Biochemist: The target is a DUF2203 family protein from a Chloroflexota bacterium: MPSDLASRIERFAEMAEDLEAYLDERAELVELFIRRELIEDALRAGAELAAADRARLDAADAKLLRRRRRLLRRFPELFEDRPADVPRVYWWWYLDEGPRVREEPVAGAKER

The starting nanobody, numbered sequentially along its chain, is: EVQLVESGGGLVQAGGSLRLSCVASGIKLRLSQLAWYRQPPGNERDWVATIIGNIIDYADSVKGRFTVSRDNAKNTLYLQMNSLEPEDTATYYCWDKIDDIWGQGTLVTVSS

In silico complex, binder last:
């Protein structure tokens, strides 16, 4: 049975917590990215999150961004050989371009 | 609803070839972690091959004879089996590690 959204977030967050312990193979990072994509697709299709699950997802995302230079150094080929035509909304595939990829495009975002 | 459906199995003489298909619905195969497993009669399931992103690994017993590929437009995973041996006789399953979903299997019988 496919996992529900809360279970997918829990699994993604567990893997993100263990990045330093489990970054022995790039296949593990690709799995993490795939799990994040499934979460994003569900959210864009209208799935709703409890506040606790949103917080857990946000914390895991922040850890990915915080560790991006280490990921790039450890697995440069994953970003060099990124699957073709991955949409930019899946920002984790574009960590080589910096943390700004989560916020682009930012048309009008500077007006506060 | 998530489903994996294998097809392409049958009876083939030793030295022959078969191409198995695994058609997915309800999941994206583009970035999935997928595997082929086989279960010989009266035995446990054995790993055959894994594909995640552009990373493909094979069991030593099939390396050089079997080839995995994926057609993302058709959401289909393939197993091309060449130089088949009687020891390749098994029910072949595709598996999605992300959601822990198995197909129903397709029987391959290799006669001597």
């Amino acid at each position: 049975m496919p996992s529900d959204l809360a279970s997918r977030i829990e699994r993604f967050a567990e893997m993100a917590e263990d990045l330093e312990a489990y970054l022995d193979e790039r296949a593990e990072l690709v799995e993490l990215f795939i799990r994040r994509e499934l979460i994003e697709d569900a959210l864009r299709a209208g799935a709703e999150l409890a506040a606790a699950d949103r917080a857990r997802l946000d914390a895991a995302d922040a850890k990915l961004l915080r560790r991006r230079r280490r990921l790039l150094r450890r697995f440069p080929e994953l970003f060099e050989d990124r699957p073709a035509d991955v949409p930019r909304v899946y920002w984790w595939w574009y960590l080589d371009e910096g943390p700004r990829v989560r916020e682009e495009p930012v048309a009008g975002a500077k007006e506060r | 609803e998530v489903q994996l459906v294998e097809s392409g199995g049958g009876l083939v003489q030793a030295g022959g070839s078969l191409r198995l298909s695994c058609v997915a619905s309800g999941i994206k195969l583009r970035l999935s972690q997928l595997a082929w497993y086989r279960q010989p009669p009266g035995n446990e399931r054995d790993w055959v091959a894994t594909i995640i992103g552009n990373i493909i690994d094979y069991a030593d017993s099939v390396k050089g004879r079997f080839t995995v590929s994926r057609d993302n437009a058709k959401n289909t995973l393939y197993l091309q089996m060449n130089s088949l041996e009687p020891e390749d006789t098994a029910t072949y399953y595709c598996w999605d590690k992300i959601d822990d979903i198995w197909g129903q299997g397709t029987l391959v019988t290799v006669s001597s």

Structural biologist: Every structure and binding outcome here comes from a computed prediction, not a measurement.

Biochemist: Characterise the binding outcome of I98L in the nanobody.

Structural biologist: Predicted binding is greatly impaired. In CDR3, I98 rests against the target's I34 and R35, and its backbone hydrogen-bonds to R35. With leucine, the model finds no convincing complex. Leucine is just as hydrophobic but branches further from the backbone, so shape may matter here.

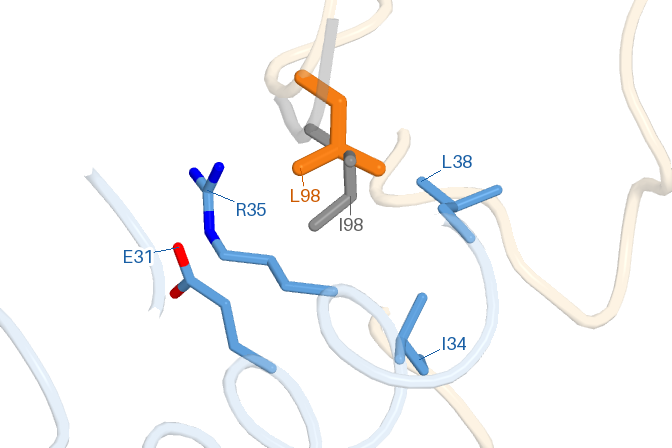
I98L beside target E31, I34, R35 and L38, with the old side chain gray, the new one orange and the target's residues blue. Only one of the repeated predictions is pictured each time, with dashes for its possible hydrogen bonds; some don't hold up in repeat predictions, and the text doesn't count them.

Biochemist: Would you expect I52K/D99K to loosen the hold on the target?

Structural biologist: Yes, it is predicted to loosen drastically, with no reliable docking. The binder's I52, in CDR2, lies against target A27, V30, E31 and I34, while D99 in CDR3 touches target P2 and forms a salt bridge with R8. One lysine brings charge to a largely nonpolar patch and the other reverses an attraction; either could be responsible.

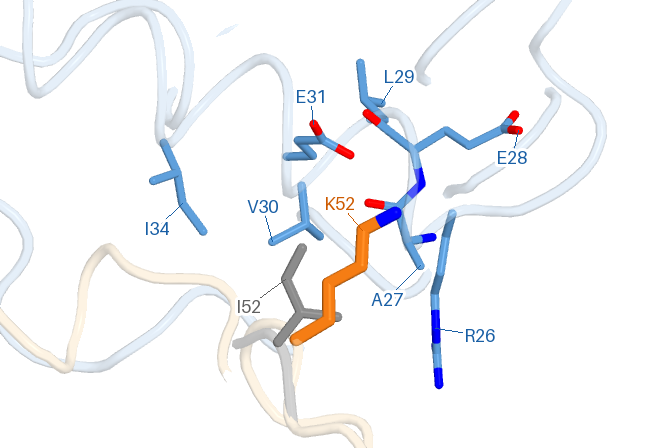
I52K overlaid on the earlier pose, near target A27, V30, E31 and I34.

Biochemist: In the model, does I98T tighten or loosen the complex?

Structural biologist: It loosens the modelled complex severely, leaving the binder's placement uncertain. Threonine keeps isoleucine's branching but is smaller and more polar, so it probably covers target I34 and R35 less well.

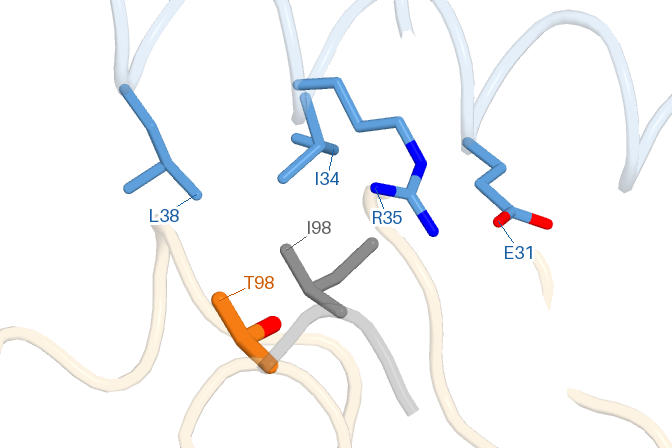
I98T with target E31, I34, R35 and L38.

Biochemist: Your verdict on S32P: a help, a hindrance or neither?

Structural biologist: Neither, really, in the prediction. Serine and proline at this CDR1 position both just graze target I34. Elsewhere, the binder's E1 gains contact with target P2, and its Q33 settles against target E31 and hydrogen-bonds to that backbone. But binder I52 and I98 lose contact with I34, so gains and losses may cancel. The starting design remains the incumbent.

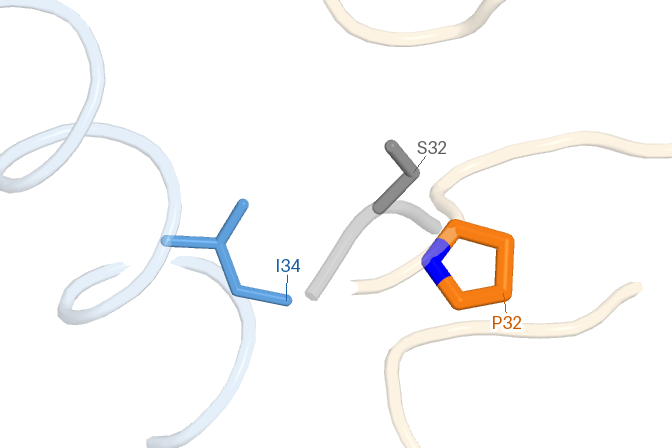
S32P next to target I34.

Biochemist: How does I98L/D99E affect recognition of the target?

Structural biologist: Predicted recognition suffers badly, and no dependable arrangement emerges. Glutamate keeps the charge that pairs with target R8, but with a longer reach. Since I98L alone is already very damaging, this mutant says little about D99E.

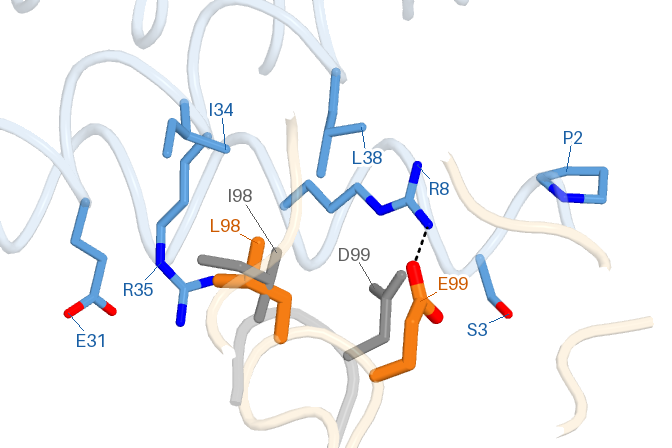
I98L/D99E with target P2, R8, I34 and R35.

Biochemist: What is the binding outcome of R30K?

Structural biologist: Computed binding is heavily impaired. The binder's R30, in CDR1, forms a salt bridge with target E37, whereas the lysine mutant cannot be placed with confidence. The charge survives, which suggests that arginine's reach or its broad, hydrogen-bonding guanidinium group matters.

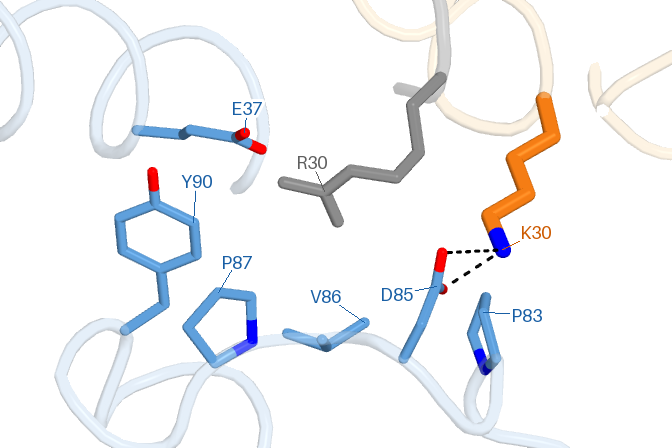
R30K near target E37, P83, V86 and Y90.

Biochemist: Should I55Y/I98G weaken the binder's grip?

Structural biologist: Yes, the expected grip is far weaker, with no trustworthy complex. The binder's I55, in CDR2, sits against target R26 and A27, where tyrosine would add bulk. Glycine at 98 removes the side chain meeting target I34 and R35. That loss could suffice, but the two changes aren't separated.

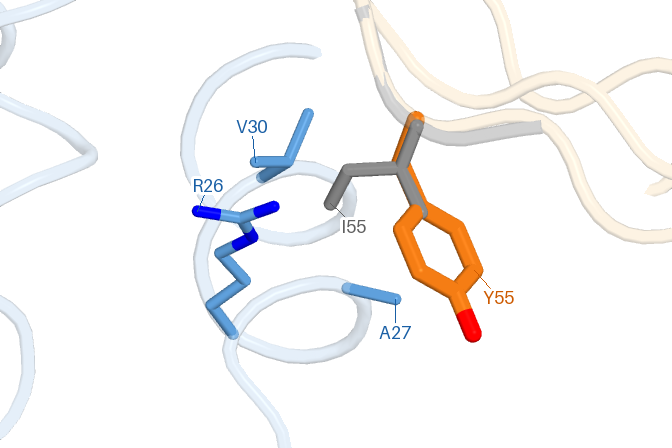
I55Y overlaid on the earlier pose, beside target R26, A27 and V30.

Biochemist: Does Q33Y make the modelled complex tighter or looser?

Structural biologist: Tighter, in the prediction. Glutamine at this CDR1 position only brushes target E31, whereas tyrosine lies against it. The ring plausibly offers more surface to the glutamate's aliphatic stem. The Q33Y mutant becomes the incumbent.

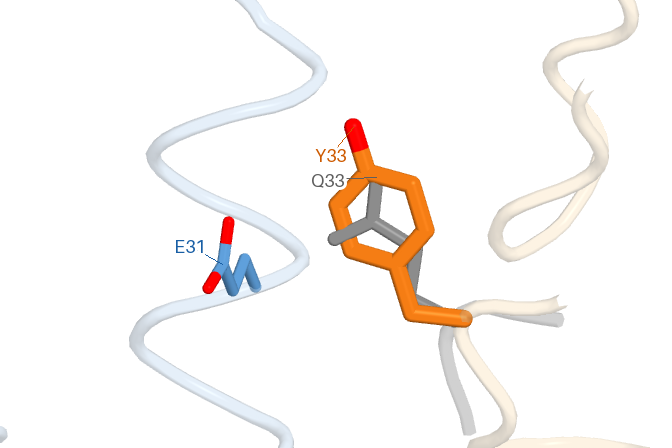
Q33Y beside target E31.

Biochemist: Is R30H a help, a hindrance or neither?

Structural biologist: A predicted hindrance. The salt bridge to target E37 disappears, and histidine makes no consistent contact in its place. Being shorter and mostly neutral, it probably cannot supply the same pairing.

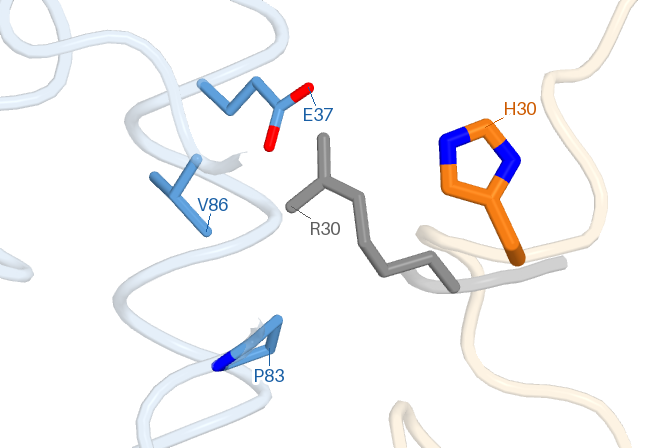
R30H with target E37, P83 and V86.

Biochemist: What does Y33M/K97Y do to recognition?

Structural biologist: Recognition suffers greatly in the model, which settles on no credible docking. Both original residues lean on target E31, and K97, in the binder's CDR3, also forms a salt bridge with it. The mutant gives up the ring at 33 and the charge at 97 together, so I can't divide the blame.

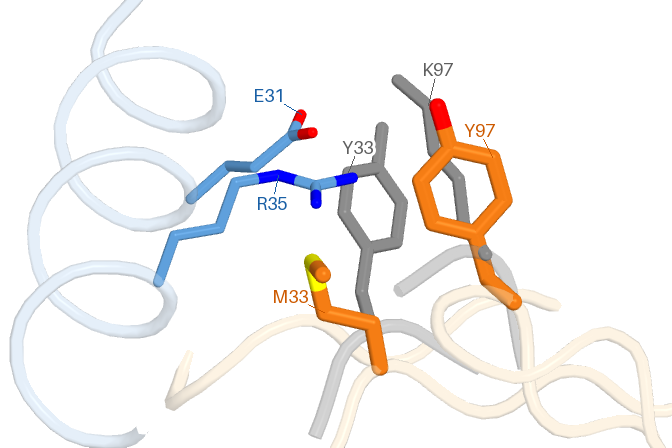
Y33M/K97Y near target E31 and R35.

Biochemist: Characterise binding with K97P.

Structural biologist: It is predicted to be severely impaired, and the binder's position is unresolved. Proline cannot replace lysine's salt bridge to target E31, and it also constrains the backbone, which could distort CDR3.

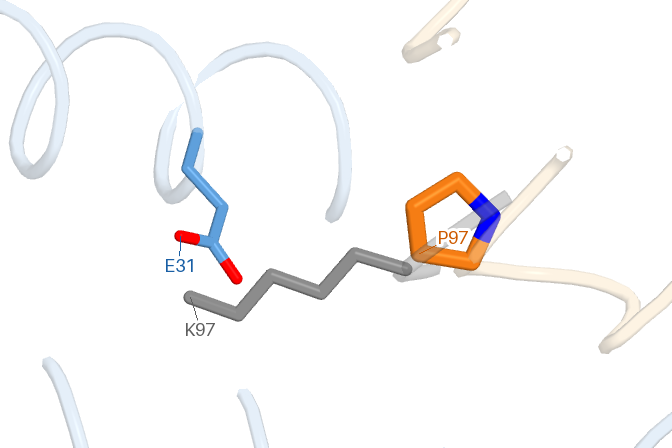
K97P beside target E31.

Biochemist: Would you expect L31Q to loosen the hold?

Structural biologist: No, it tightens the predicted hold. Leucine at this CDR1 position contacts target I34 and E37. Glutamine instead hydrogen-bonds to target E37, D41 and Y90 and rests against L38. Its amide can both donate and accept hydrogen bonds, which seems to suit this polar patch. L31Q joins Q33Y in the incumbent.

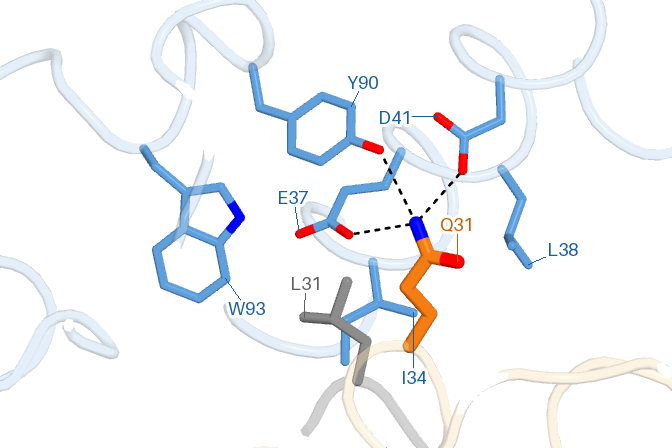
L31Q among target I34, E37, L38, D41, Y90 and W93.

Biochemist: Does R30F/K97Y tighten or loosen the computed complex?

Structural biologist: It loosens the computed complex dramatically, and no clear binding mode remains. Uncharged rings replace the binder's salt-bridge partners for target E37 and E31. Losing both attractions is a likely cause, though their shares are unknown.

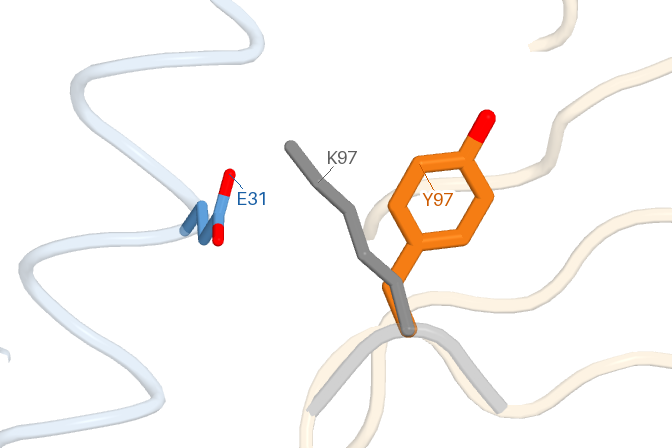
K97Y overlaid on the earlier pose, next to target E31.

Biochemist: And your verdict on S32V?

Structural biologist: A hindrance, by the prediction. Valine, like serine, makes only glancing contact with target I34, so the contacts don't explain the drop.

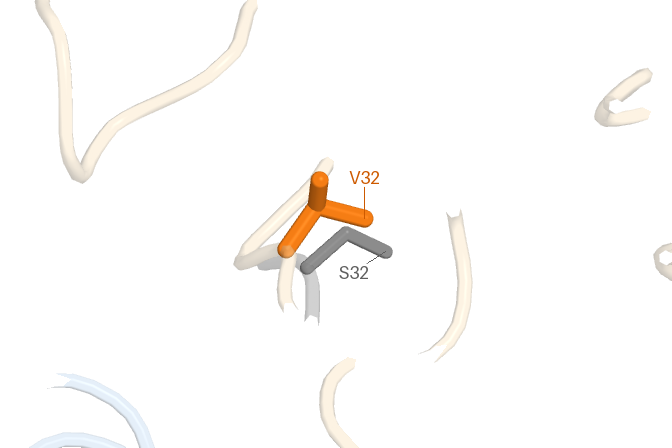
S32V, with no target residue close enough to be drawn.

Biochemist: How well does the binder recognise the target with I98Q?

Structural biologist: Much less well, the model predicts. In the incumbent, I98 sits against target R35, while glutamine merely skims I34, R35 and L38. Together with the leucine and threonine results, this suggests a need for both isoleucine's shape and its nonpolar surface.

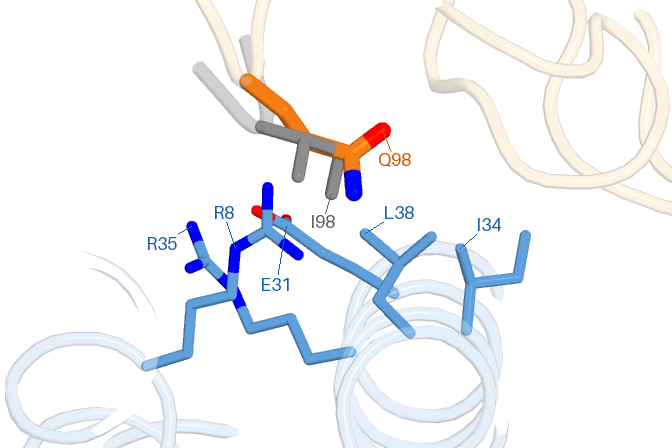
I98Q with target R8, E31, I34, R35 and L38.

Biochemist: Describe the binding outcome of Y33R/G53M.

Structural biologist: Predicted binding improves. Where tyrosine lies against target E31, arginine contacts A27 and E31 and forms salt bridges with E28 and E31. In the binder's CDR2, G53 hardly reaches target V30, but methionine extends across V30, I34, P83 and W93, a hydrophobic patch suited to its flexible chain. The gain comes despite binder K97 now lying near the similarly charged target R11 and R35. Neither change is tested alone, so they share the credit, and both enter the incumbent.

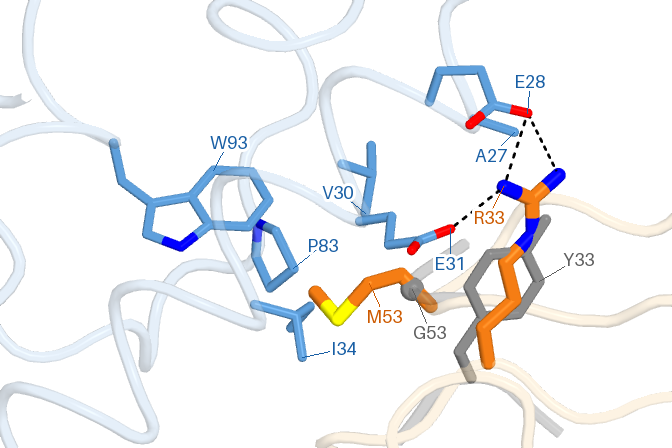
Y33R/G53M among target A27, E28, V30, E31, I34, P83 and W93.

Biochemist: Is I52N likely to slacken the hold?

Structural biologist: Yes, the modelled hold loosens. Isoleucine covers target A27, V30 and E31; asparagine keeps V30 and hydrogen-bonds to the backbone of A27, while binder M53 loses target P83. The binder's V2 and D99 gain contact with target P2, and D99 hydrogen-bonds to the backbone of S3, but these apparently don't repay the lost nonpolar contact.

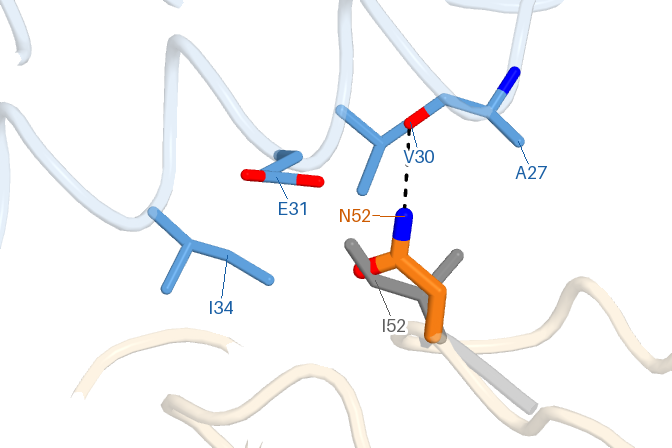
I52N beside target A27, V30, E31 and I34.

Biochemist: In the model, is the complex tighter or looser with R30G?

Structural biologist: Far looser, as predicted by the model. Glycine loses the salt bridge to target E37 and has no lasting contact of its own. Binder R33 also loses its salt bridge to target E28 and its packing against E31, so R30 may help seat the rest of CDR1.

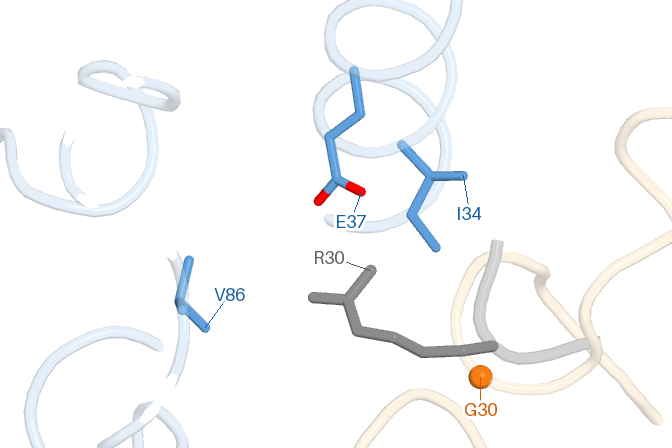
R30G near target I34, E37 and V86.

Biochemist: Which design is best overall?

Structural biologist: The incumbent carrying L31Q/Q33R/G53M relative to the start. It is predicted to bind far better than the starting nanobody, with a confidently modelled interface.

Its sequence is: EVQLVESGGGLVQAGGSLRLSCVASGIKLRQSRLAWYRQPPGNERDWVATIIMNIIDYADSVKGRFTVSRDNAKNTLYLQMNSLEPEDTATYYCWDKIDDIWGQGTLVTVSS

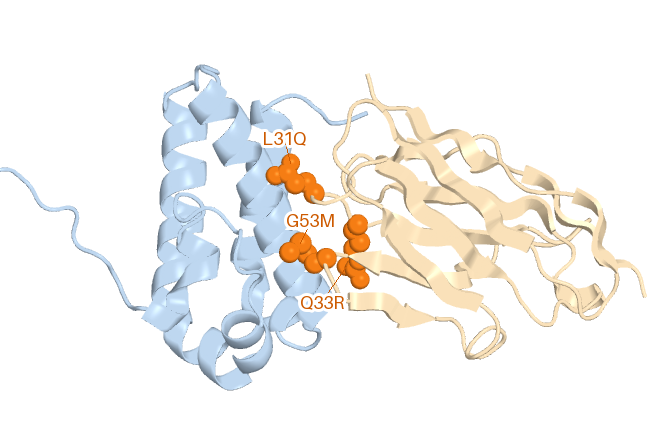
The whole final complex, with the target pale blue, the binder pale orange and side chains that differ from the start as orange spheres.

Biochemist: What does this target want from a binder?

Structural biologist: The predictions favor positive and hydrogen-bonding side chains facing its helical acids. That means arginine at binder position 30 for target E37, glutamine at 31 for E37 and D41, and lysine at 97 for E31. At 33, tyrosine improves on glutamine, and arginine, reaching target E28 and E31, features in the best design alongside M53. In the opposite charge pairing, binder D99 meets target R8.

They also favor well-fitted hydrophobic side chains: isoleucine at binder position 52 over target A27 and V30, methionine at 53 against V30, I34, P83 and W93, and isoleucine at 98 against R35. Binder I55 covers target R26 and A27, though, like D99, it is never changed alone.

Avoid replacing the binder's R30 or I98, where even lysine and leucine, respectively, are predicted to be very costly. The predictions likewise disfavor asparagine at 52, valine at 32 and proline at 97, and every mutant lacking the lysine at 97 fares much worse.